Changes to a nanobody designed against a PqqD family protein

The target was a PqqD family protein from Micrococcales, or possibly one domain of it, with the sequence: MTIQLKRGVVFSEADGQSVLTGAGRRAAYYRLNEVGTISLGLMLEGASADAAAEIVSERYSVGVDQVRADIGALVDDLRAADLIRAPKR

The starting nanobody, numbered sequentially rather than by an antibody scheme, was: QVQLQESGGGLVQAGGSLRLSCAASGSDSPMDIMGWYRQAPGKLRELVAAIRVDGITEYADSVKGRFTISRDNAKNTVYLQMNSLKAEDTAVYYCNAWLLRPLYAEVYWGQGTQVTVSS

Modelled complex:
Amino acid sequence: MTIQLKRGVVFSEADGQSVLTGAGRRAAYYRLNEVGTISLGLMLEGASADAAAEIVSERYSVGVDQVRADIGALVDDLRAADLIRAPKR
Amino acid sequence: QVQLQESGGGLVQAGGSLRLSCAASGSDSPMDIMGWYRQAPGKLRELVAAIRVDGITEYADSVKGRFTISRDNAKNTVYLQMNSLKAEDTAVYYCNAWLLRPLYAEVYWGQGTQVTVSS
């Protein structure tokens, strides 16, 4: 799965957290916590969602199935909000 | 997509009252947090009050005792009752709402409503 930010999307990262905003006055705003920021960052660098989930699961000692589900929901929501381009399958 | 629509702003004399309302549309569930921020010219946007879906509230020190936040979860609407208004309360008031998820929050802002307090 290859994920890219849509044109005009601002990705701001500070203190382990991040904010995604789209262009225009009605753009959705997403505030990612530390785990979300790392997960999206890995995928923007080319990792698959599954690979990101494995890395996050090991790094934070949390169940990989839960992390995979959470990452999937994040990707689905960001795609629906027109903030990223990502395959649905 | 959630949209927030504010109403109730306007011009009021010092010591007066106003009630702001903000309705969230486009969501099947209540917002996890709703609230109000304000921004006066030349100042940073600041929290005024917030209310969680379970009813827990927070207030800026500058408005405690004068402002009351409440919500109607069935209408997905937040209210700000502003009493004993002062000139320093003059600002654009923005409705804000959050939907919380494990890795992120969806944050929504209204377009703002002007509150002007005259002496």

All structures and all changes in binding described here were predicted, not measured.

The first design changed Leu103 to Lys, Glu106 to Leu and Val107 to Tyr, all in the binder's CDR3, and was predicted to be highly detrimental to binding relative to the starting sequence, which served as the reference. In the reference, Leu103 made a backbone hydrogen bond with target Asn33 and rested against the helical residues Val35, Gly36, Asp70, Ile71 and Leu74. Glu106 lay against target Tyr30, close to the like charge of Asp77, and Val107 paired its backbone with target Tyr29. The variant could not be placed reliably on the target. A charged lysine may have suited the largely nonpolar site at 103 poorly, but the three changes could not be separated.

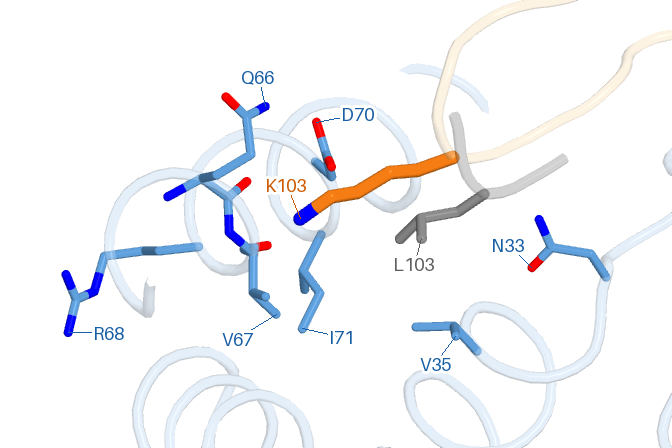
Binder Leu103 to Lys, laid onto the reference pose near target Asn33, Val35, Asp70 and Ile71, with the old side chain gray, the new one orange and target residues blue. The close-ups each come from a single predicted structure, whose polar contacts are dashed; the description keeps to bonds found in a majority of the models.

Following the single change of Leu103 to Phe, the modeled complex was less stable. No dependable binding arrangement emerged to show what replaced the leucine's contacts. Phenylalanine is also hydrophobic, so its larger, flat ring was presumably a poorer match for the space between the target helices.

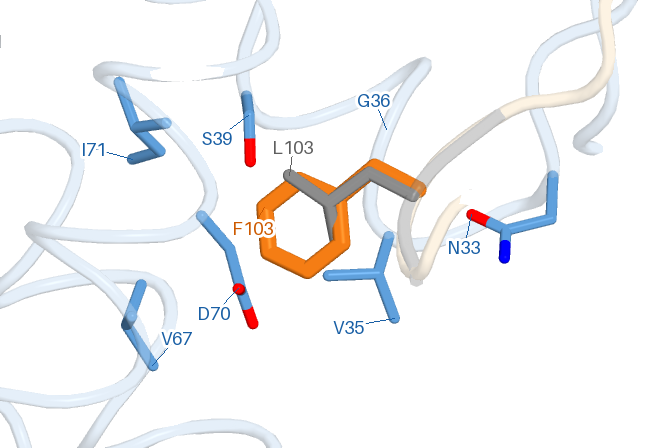
Binder Leu103 to Phe, with target Val35, Gly36, Asp70 and Ile71.

The next design combined Tyr104 to Asn, Glu106 to Thr and Val107 to Pro, and in the model it appeared to impair binding severely. Tyr104, also in CDR3, had lain against target Tyr30, Leu32, Leu74 and Asp77 and hydrogen-bonded to Asp77. The variant's position on the target was uncertain. Asparagine would cover much less of this surface, and proline at 107 lacks the backbone NH used in strand pairing. Either could have contributed, and the reference was retained.

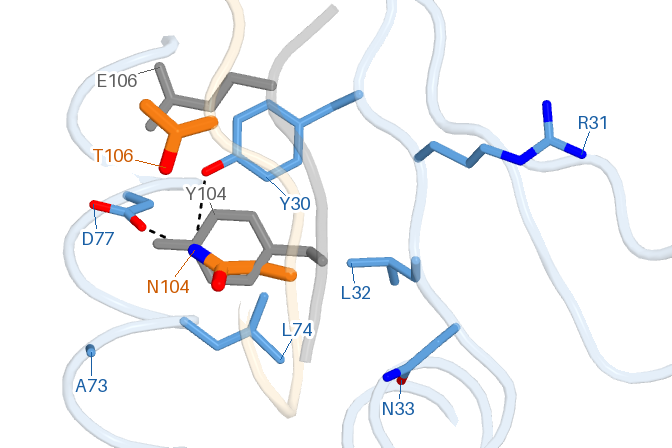
Binder Tyr104 to Asn and Glu106 to Thr, with target Tyr30, Leu32, Leu74 and Asp77.

Changing Glu106 to Arg was expected to improve binding. The arginine kept the contact with target Tyr30, reached Ala28 and hydrogen-bonded to the backbone of Tyr29, although binder framework residue Trp109 lost its contact with Tyr29. The gain plausibly came from removing a negative charge near target Asp77 and supplying a long hydrogen-bond donor. This design became the reference.

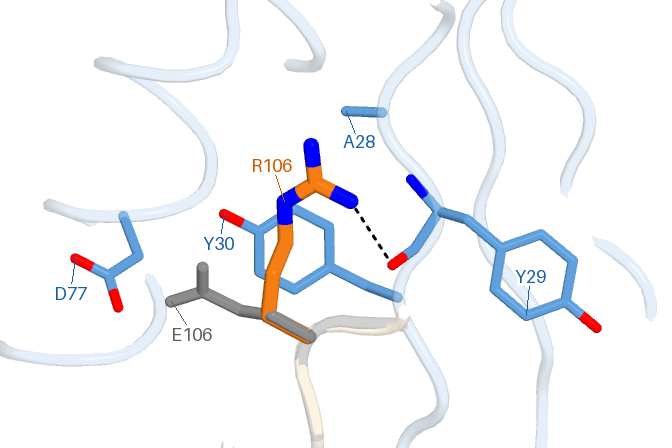
Binder Glu106 to Arg, with target Ala28, Tyr29, Tyr30 and Asp77.

Val107 to Leu was likely, by prediction, to be beneficial for binding relative to the new reference. Valine had paired its backbone with target Tyr29 and touched Tyr29 and Arg31. Leucine kept the pairing and the Tyr29 contact but not the one with Arg31. Meanwhile, binder Arg106 left target Ala28 and formed a salt bridge with Asp77. The contacts of leucine itself did not explain the gain, which may have come through this adjustment of its neighbor. Leu107 was carried forward with Arg106.

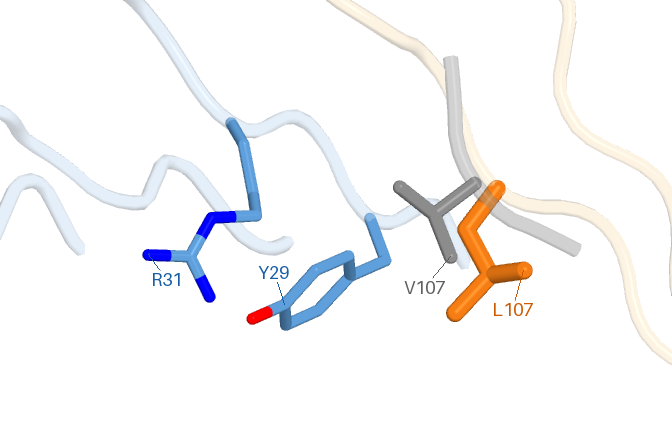
Binder Val107 to Leu, with target Tyr29 and Arg31.

After Leu103 was changed to Arg, the predicted complex was much less stable. The reference leucine sat against target Val35, Gly36, Asp70 and Ile71, whereas the arginine variant had no well-defined placement. Although Asp70 offered an opposite charge, the site probably could not accommodate so long and polar a side chain.

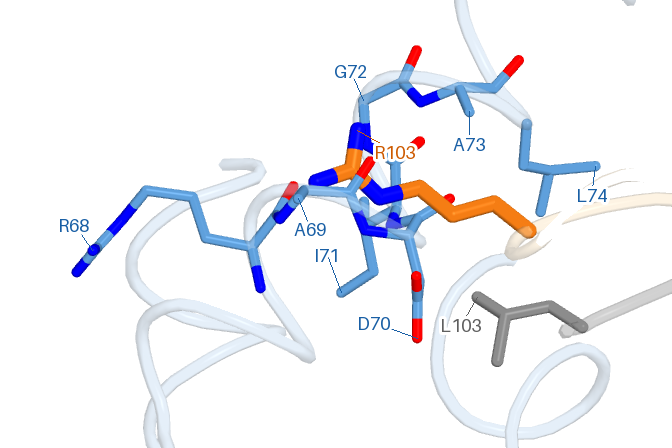
Binder Leu103 to Arg, laid onto the reference pose near target Asp70, Ile71 and Leu74.

Leu103 to Ser was modeled next and appeared to impair binding greatly. Serine preserved the backbone hydrogen bond with target Asn33 but lost the contacts with Val35, Gly36, Asp70 and Ile71. This suggested that the backbone bond was not enough, and that much of the value of this position lay in burying a nonpolar side chain against the helices.

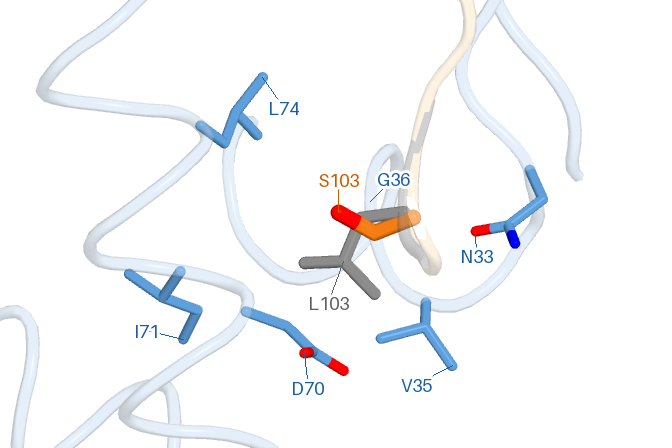
Binder Leu103 to Ser, with target Asn33, Val35, Gly36, Asp70 and Ile71.

Leu103 to Asn was expected to weaken binding substantially. The model could not settle on a binding mode, so no new contacts could be assigned. Asparagine resembles leucine in size and branching but ends in a polar amide, which implied that the site needed hydrophobic character as well as a suitable shape.

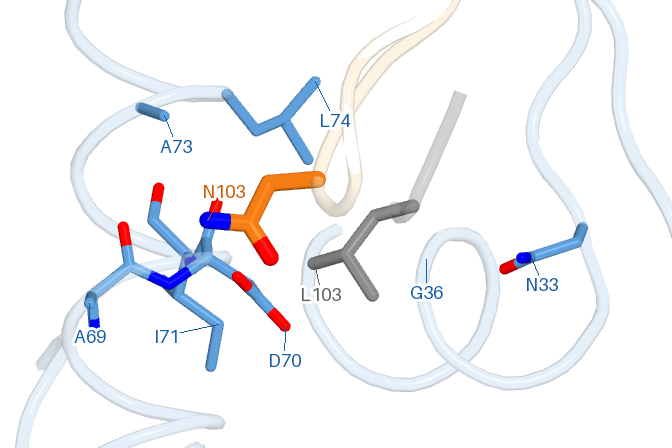
Binder Leu103 to Asn, laid onto the reference pose near target Asn33, Gly36, Asp70 and Ile71.

Arg106 to Tyr was predicted to be strongly detrimental relative to the reference. There, arginine lay along target Tyr30, hydrogen-bonded to it and made the salt bridge with Asp77. The tyrosine variant could not be positioned with any certainty. A rigid, neutral ring presumably could not reproduce the reach and charge of arginine, and the reference stood.

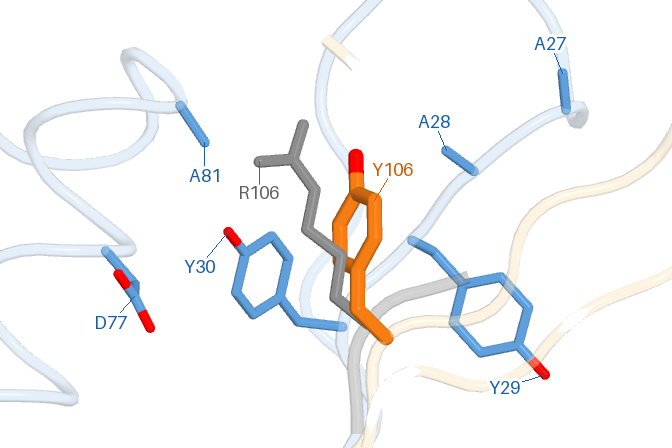
Binder Arg106 to Tyr, with target Tyr29, Tyr30 and Asp77.

Following Asp28 to Ser and Met31 to Phe in the binder's CDR1, together with Trp98 to Gln in CDR3, the computed complex was more stable. Neither CDR1 position made a persistent contact with the target before or after. Trp98 had rested against target Tyr29 and Arg31, whereas glutamine hydrogen-bonded to Arg31, whose guanidinium group is a natural partner for an amide oxygen. Binder Leu107 gained contact with target Arg31 and Trp109 returned to Tyr29, while Arg106 lost its salt bridge with Asp77. The smaller residue at 98 may have made room for these neighbors, but no change was tested alone and an indirect effect of CDR1 remained possible. All three changes entered the reference.

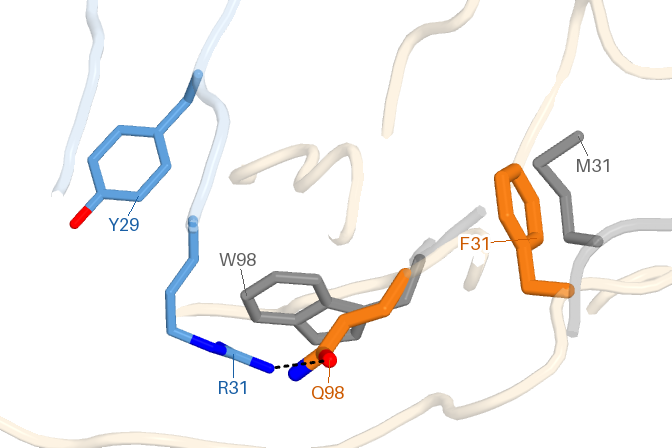
Binder Trp98 to Gln and Met31 to Phe, with target Tyr29 and Arg31.

Leu103 to Ser was then modeled on this updated reference, where it appeared to impair binding, though less severely than before. Serine kept the backbone bond with target Asn33 and touched Val35, but lost Gly36, Asp70 and Ile71. Binder Tyr104 gained contact with target Ala73 and a hydrogen bond to its backbone. These interactions may have softened the loss without replacing the buried leucine.

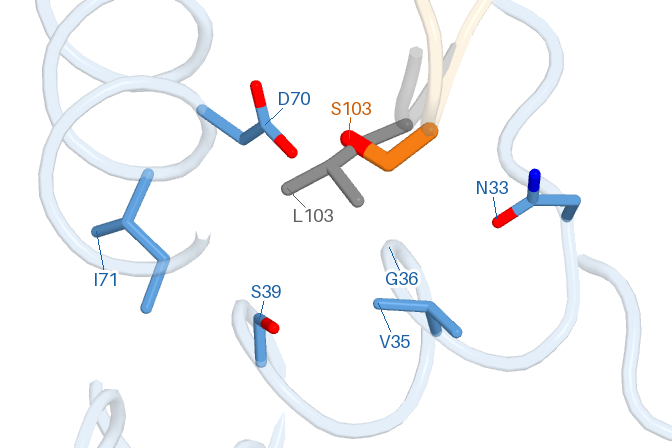
Binder Leu103 to Ser, with target Asn33, Val35, Gly36, Asp70 and Ile71.

Changing Arg106 to Asp was expected to weaken binding sharply. The reference arginine still lay against target Tyr30 and hydrogen-bonded to it, while the aspartate variant yielded no trustworthy model of the complex. Aspartate is much shorter and restored a negative charge in the vicinity of target Asp77, so the result was consistent with the earlier preference for arginine over glutamate.

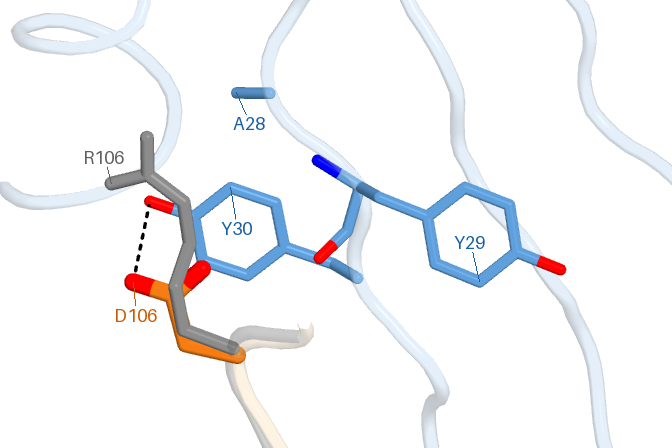
Binder Arg106 to Asp, with target Ala28, Tyr29 and Tyr30.

Relative to the same reference, Arg106 to Leu was likely to be very detrimental to predicted binding. Leucine remained against target Tyr30 but could not hydrogen-bond to it. Nonpolar contact with the ring therefore seemed insufficient, pointing to a role for the polar, positively charged end of arginine.

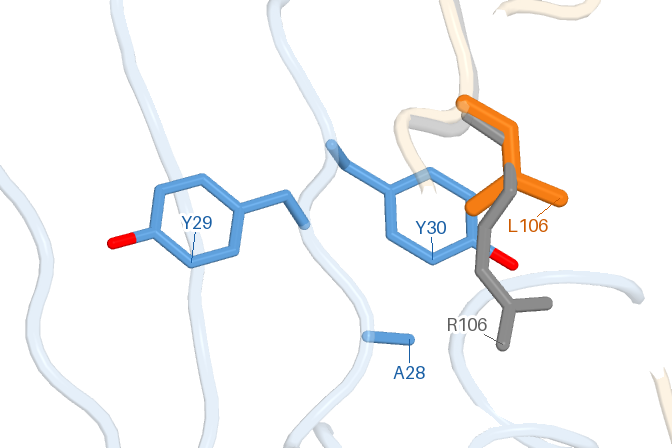
Binder Arg106 to Leu, with target Ala28, Tyr29 and Tyr30.

With Gln98 changed to Asp, Tyr104 to Ile and Arg106 to Trp, the modeled complex was far less stable. The original residues had hydrogen-bonded to target Arg31, Asp77 and Tyr30, respectively, and Tyr104 had also covered Leu32 and Leu74. No reliable arrangement was obtained for the variant. Aspartate might in principle pair with Arg31, but any such benefit could not be judged alongside the loss of both the ring at 104 and the arginine at 106.

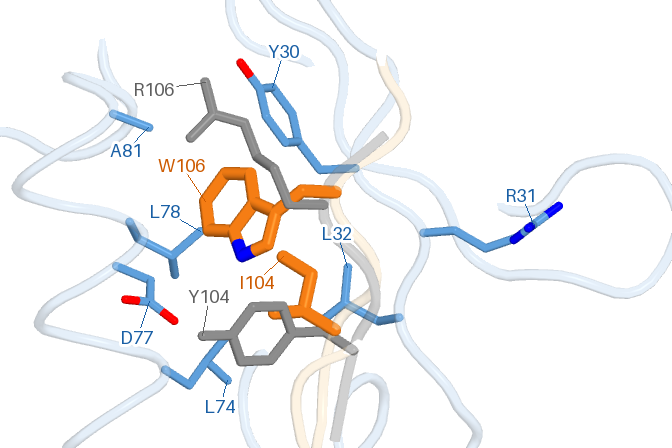
Binder Tyr104 to Ile and Arg106 to Trp, with target Tyr30, Leu32, Leu74 and Asp77.

The design with Arg106 changed to Met appeared, in the model, to impair binding considerably. Methionine lay against target Tyr30 without the hydrogen bond. Binder Gln111 gained a contact with target Arg26 in a loop, and Trp109 lost its contact with Tyr29. Because methionine approaches arginine in length and flexibility, the missing feature was probably the guanidinium group, with its charge and hydrogen-bond donors.

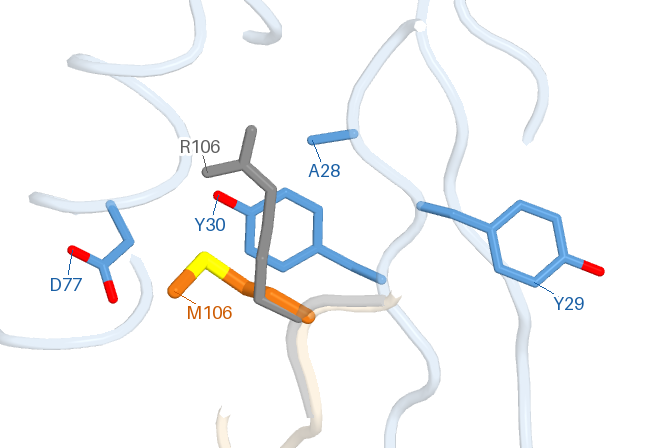
Binder Arg106 to Met, with target Tyr29, Tyr30 and Asp77.

Tyr104 to Phe was expected to leave binding about as it was. Phenylalanine gave up the hydrogen bond to target Asp77, but kept the contacts with Tyr30, Leu32, Leu74 and Asp77 and added one with Ala73. The ring, spanning the target's strand and helix, thus seemed to matter more than the hydroxyl group. The reference kept Tyr104.

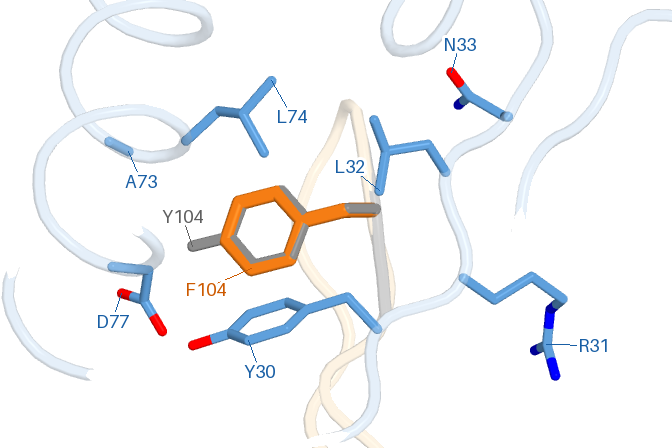
Binder Tyr104 to Phe, with target Tyr30, Leu32, Ala73, Leu74 and Asp77.

The combination of Leu103 to Phe, Ala105 to Gly and Leu107 to Lys was predicted to be highly detrimental relative to the reference. Ala105 in CDR3 had paired its backbone with target Arg31, and Leu107 had paired with Tyr29 while resting against Tyr29 and Arg31. How the variant would sit on the target was unresolved. Phe103 had already been unfavorable alone in the starting sequence. Glycine may also have loosened the paired backbone, and lysine may have been repelled by Arg31, but neither was tested separately.

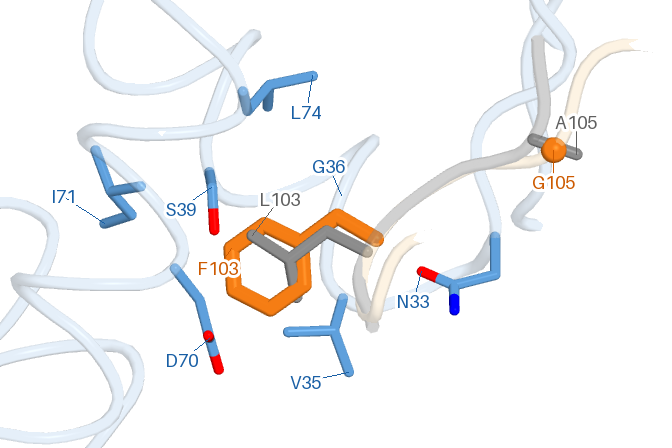
Binder Leu103 to Phe and Ala105 to Gly, with target Asn33, Val35, Gly36, Asp70 and Ile71.

Following Pro102 to Ala, Ala105 to Val and Leu107 to Phe, all in CDR3, the predicted complex was less stable. Like proline, Ala102 hydrogen-bonded through its backbone to target Asn33 and touched Asp70. Val105 kept the backbone pairing with Arg31, and Phe107 kept the contacts that leucine had made with Tyr29 and Arg31. Binder Leu103 gained contact with target Leu74, while Trp109 lost Tyr29. These small differences did not clearly explain the decline. Added flexibility at 102 or crowding by the larger side chains was possible, and the changes were not adopted.

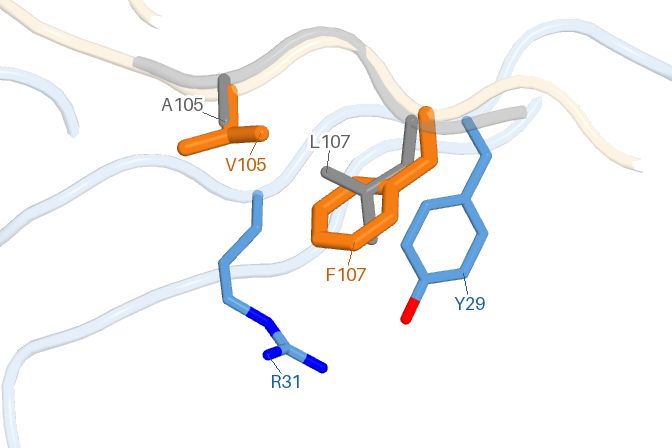
Binder Leu107 to Phe and Ala105 to Val, with target Tyr29 and Arg31.

The best design overall carried Asp28 to Ser, Met31 to Phe, Trp98 to Gln, Glu106 to Arg and Val107 to Leu. It was predicted to bind far better than the starting nanobody, with a confidently modeled interface, and its sequence was: QVQLQESGGGLVQAGGSLRLSCAASGSSSPFDIMGWYRQAPGKLRELVAAIRVDGITEYADSVKGRFTISRDNAKNTVYLQMNSLKAEDTAVYYCNAQLLRPLYARLYWGQGTQVTVSS

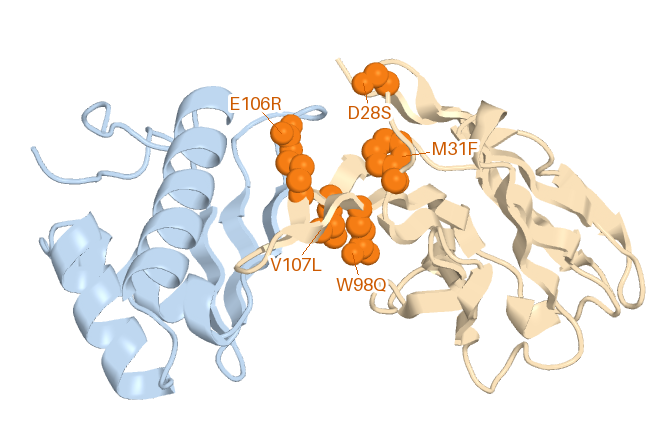
The final complex, with the target pale blue, the binder pale orange and side chains that differ from the start as orange spheres.

Taken together, the predictions favored a CDR3 that ran along the target's strand and adjoining loop, with backbone hydrogen bonds from binder positions 102 and 103 to target Asn33, from 105 to Arg31 and from 107 to Tyr29. Position 103 called for leucine against target Val35, Gly36, Asp70 and Ile71, and small, polar, charged or aromatic replacements were disfavored. At 104, either tyrosine or phenylalanine served to cover target Tyr30, Leu32 and Leu74. At 106, arginine was preferred beside target Tyr30 and near Asp77, even without a persistent salt bridge, and the acidic, aliphatic and aromatic alternatives fared worse. Leucine was favored over valine at 107, where it lay against target Tyr29 along with binder Trp109. Gln98 facing target Arg31 and the two CDR1 changes were supported only as a set, and Pro102 and Ala105 were replaced only in unfavorable combinations. Above all, the predictions argued against giving up the leucine at 103 or the arginine at 106.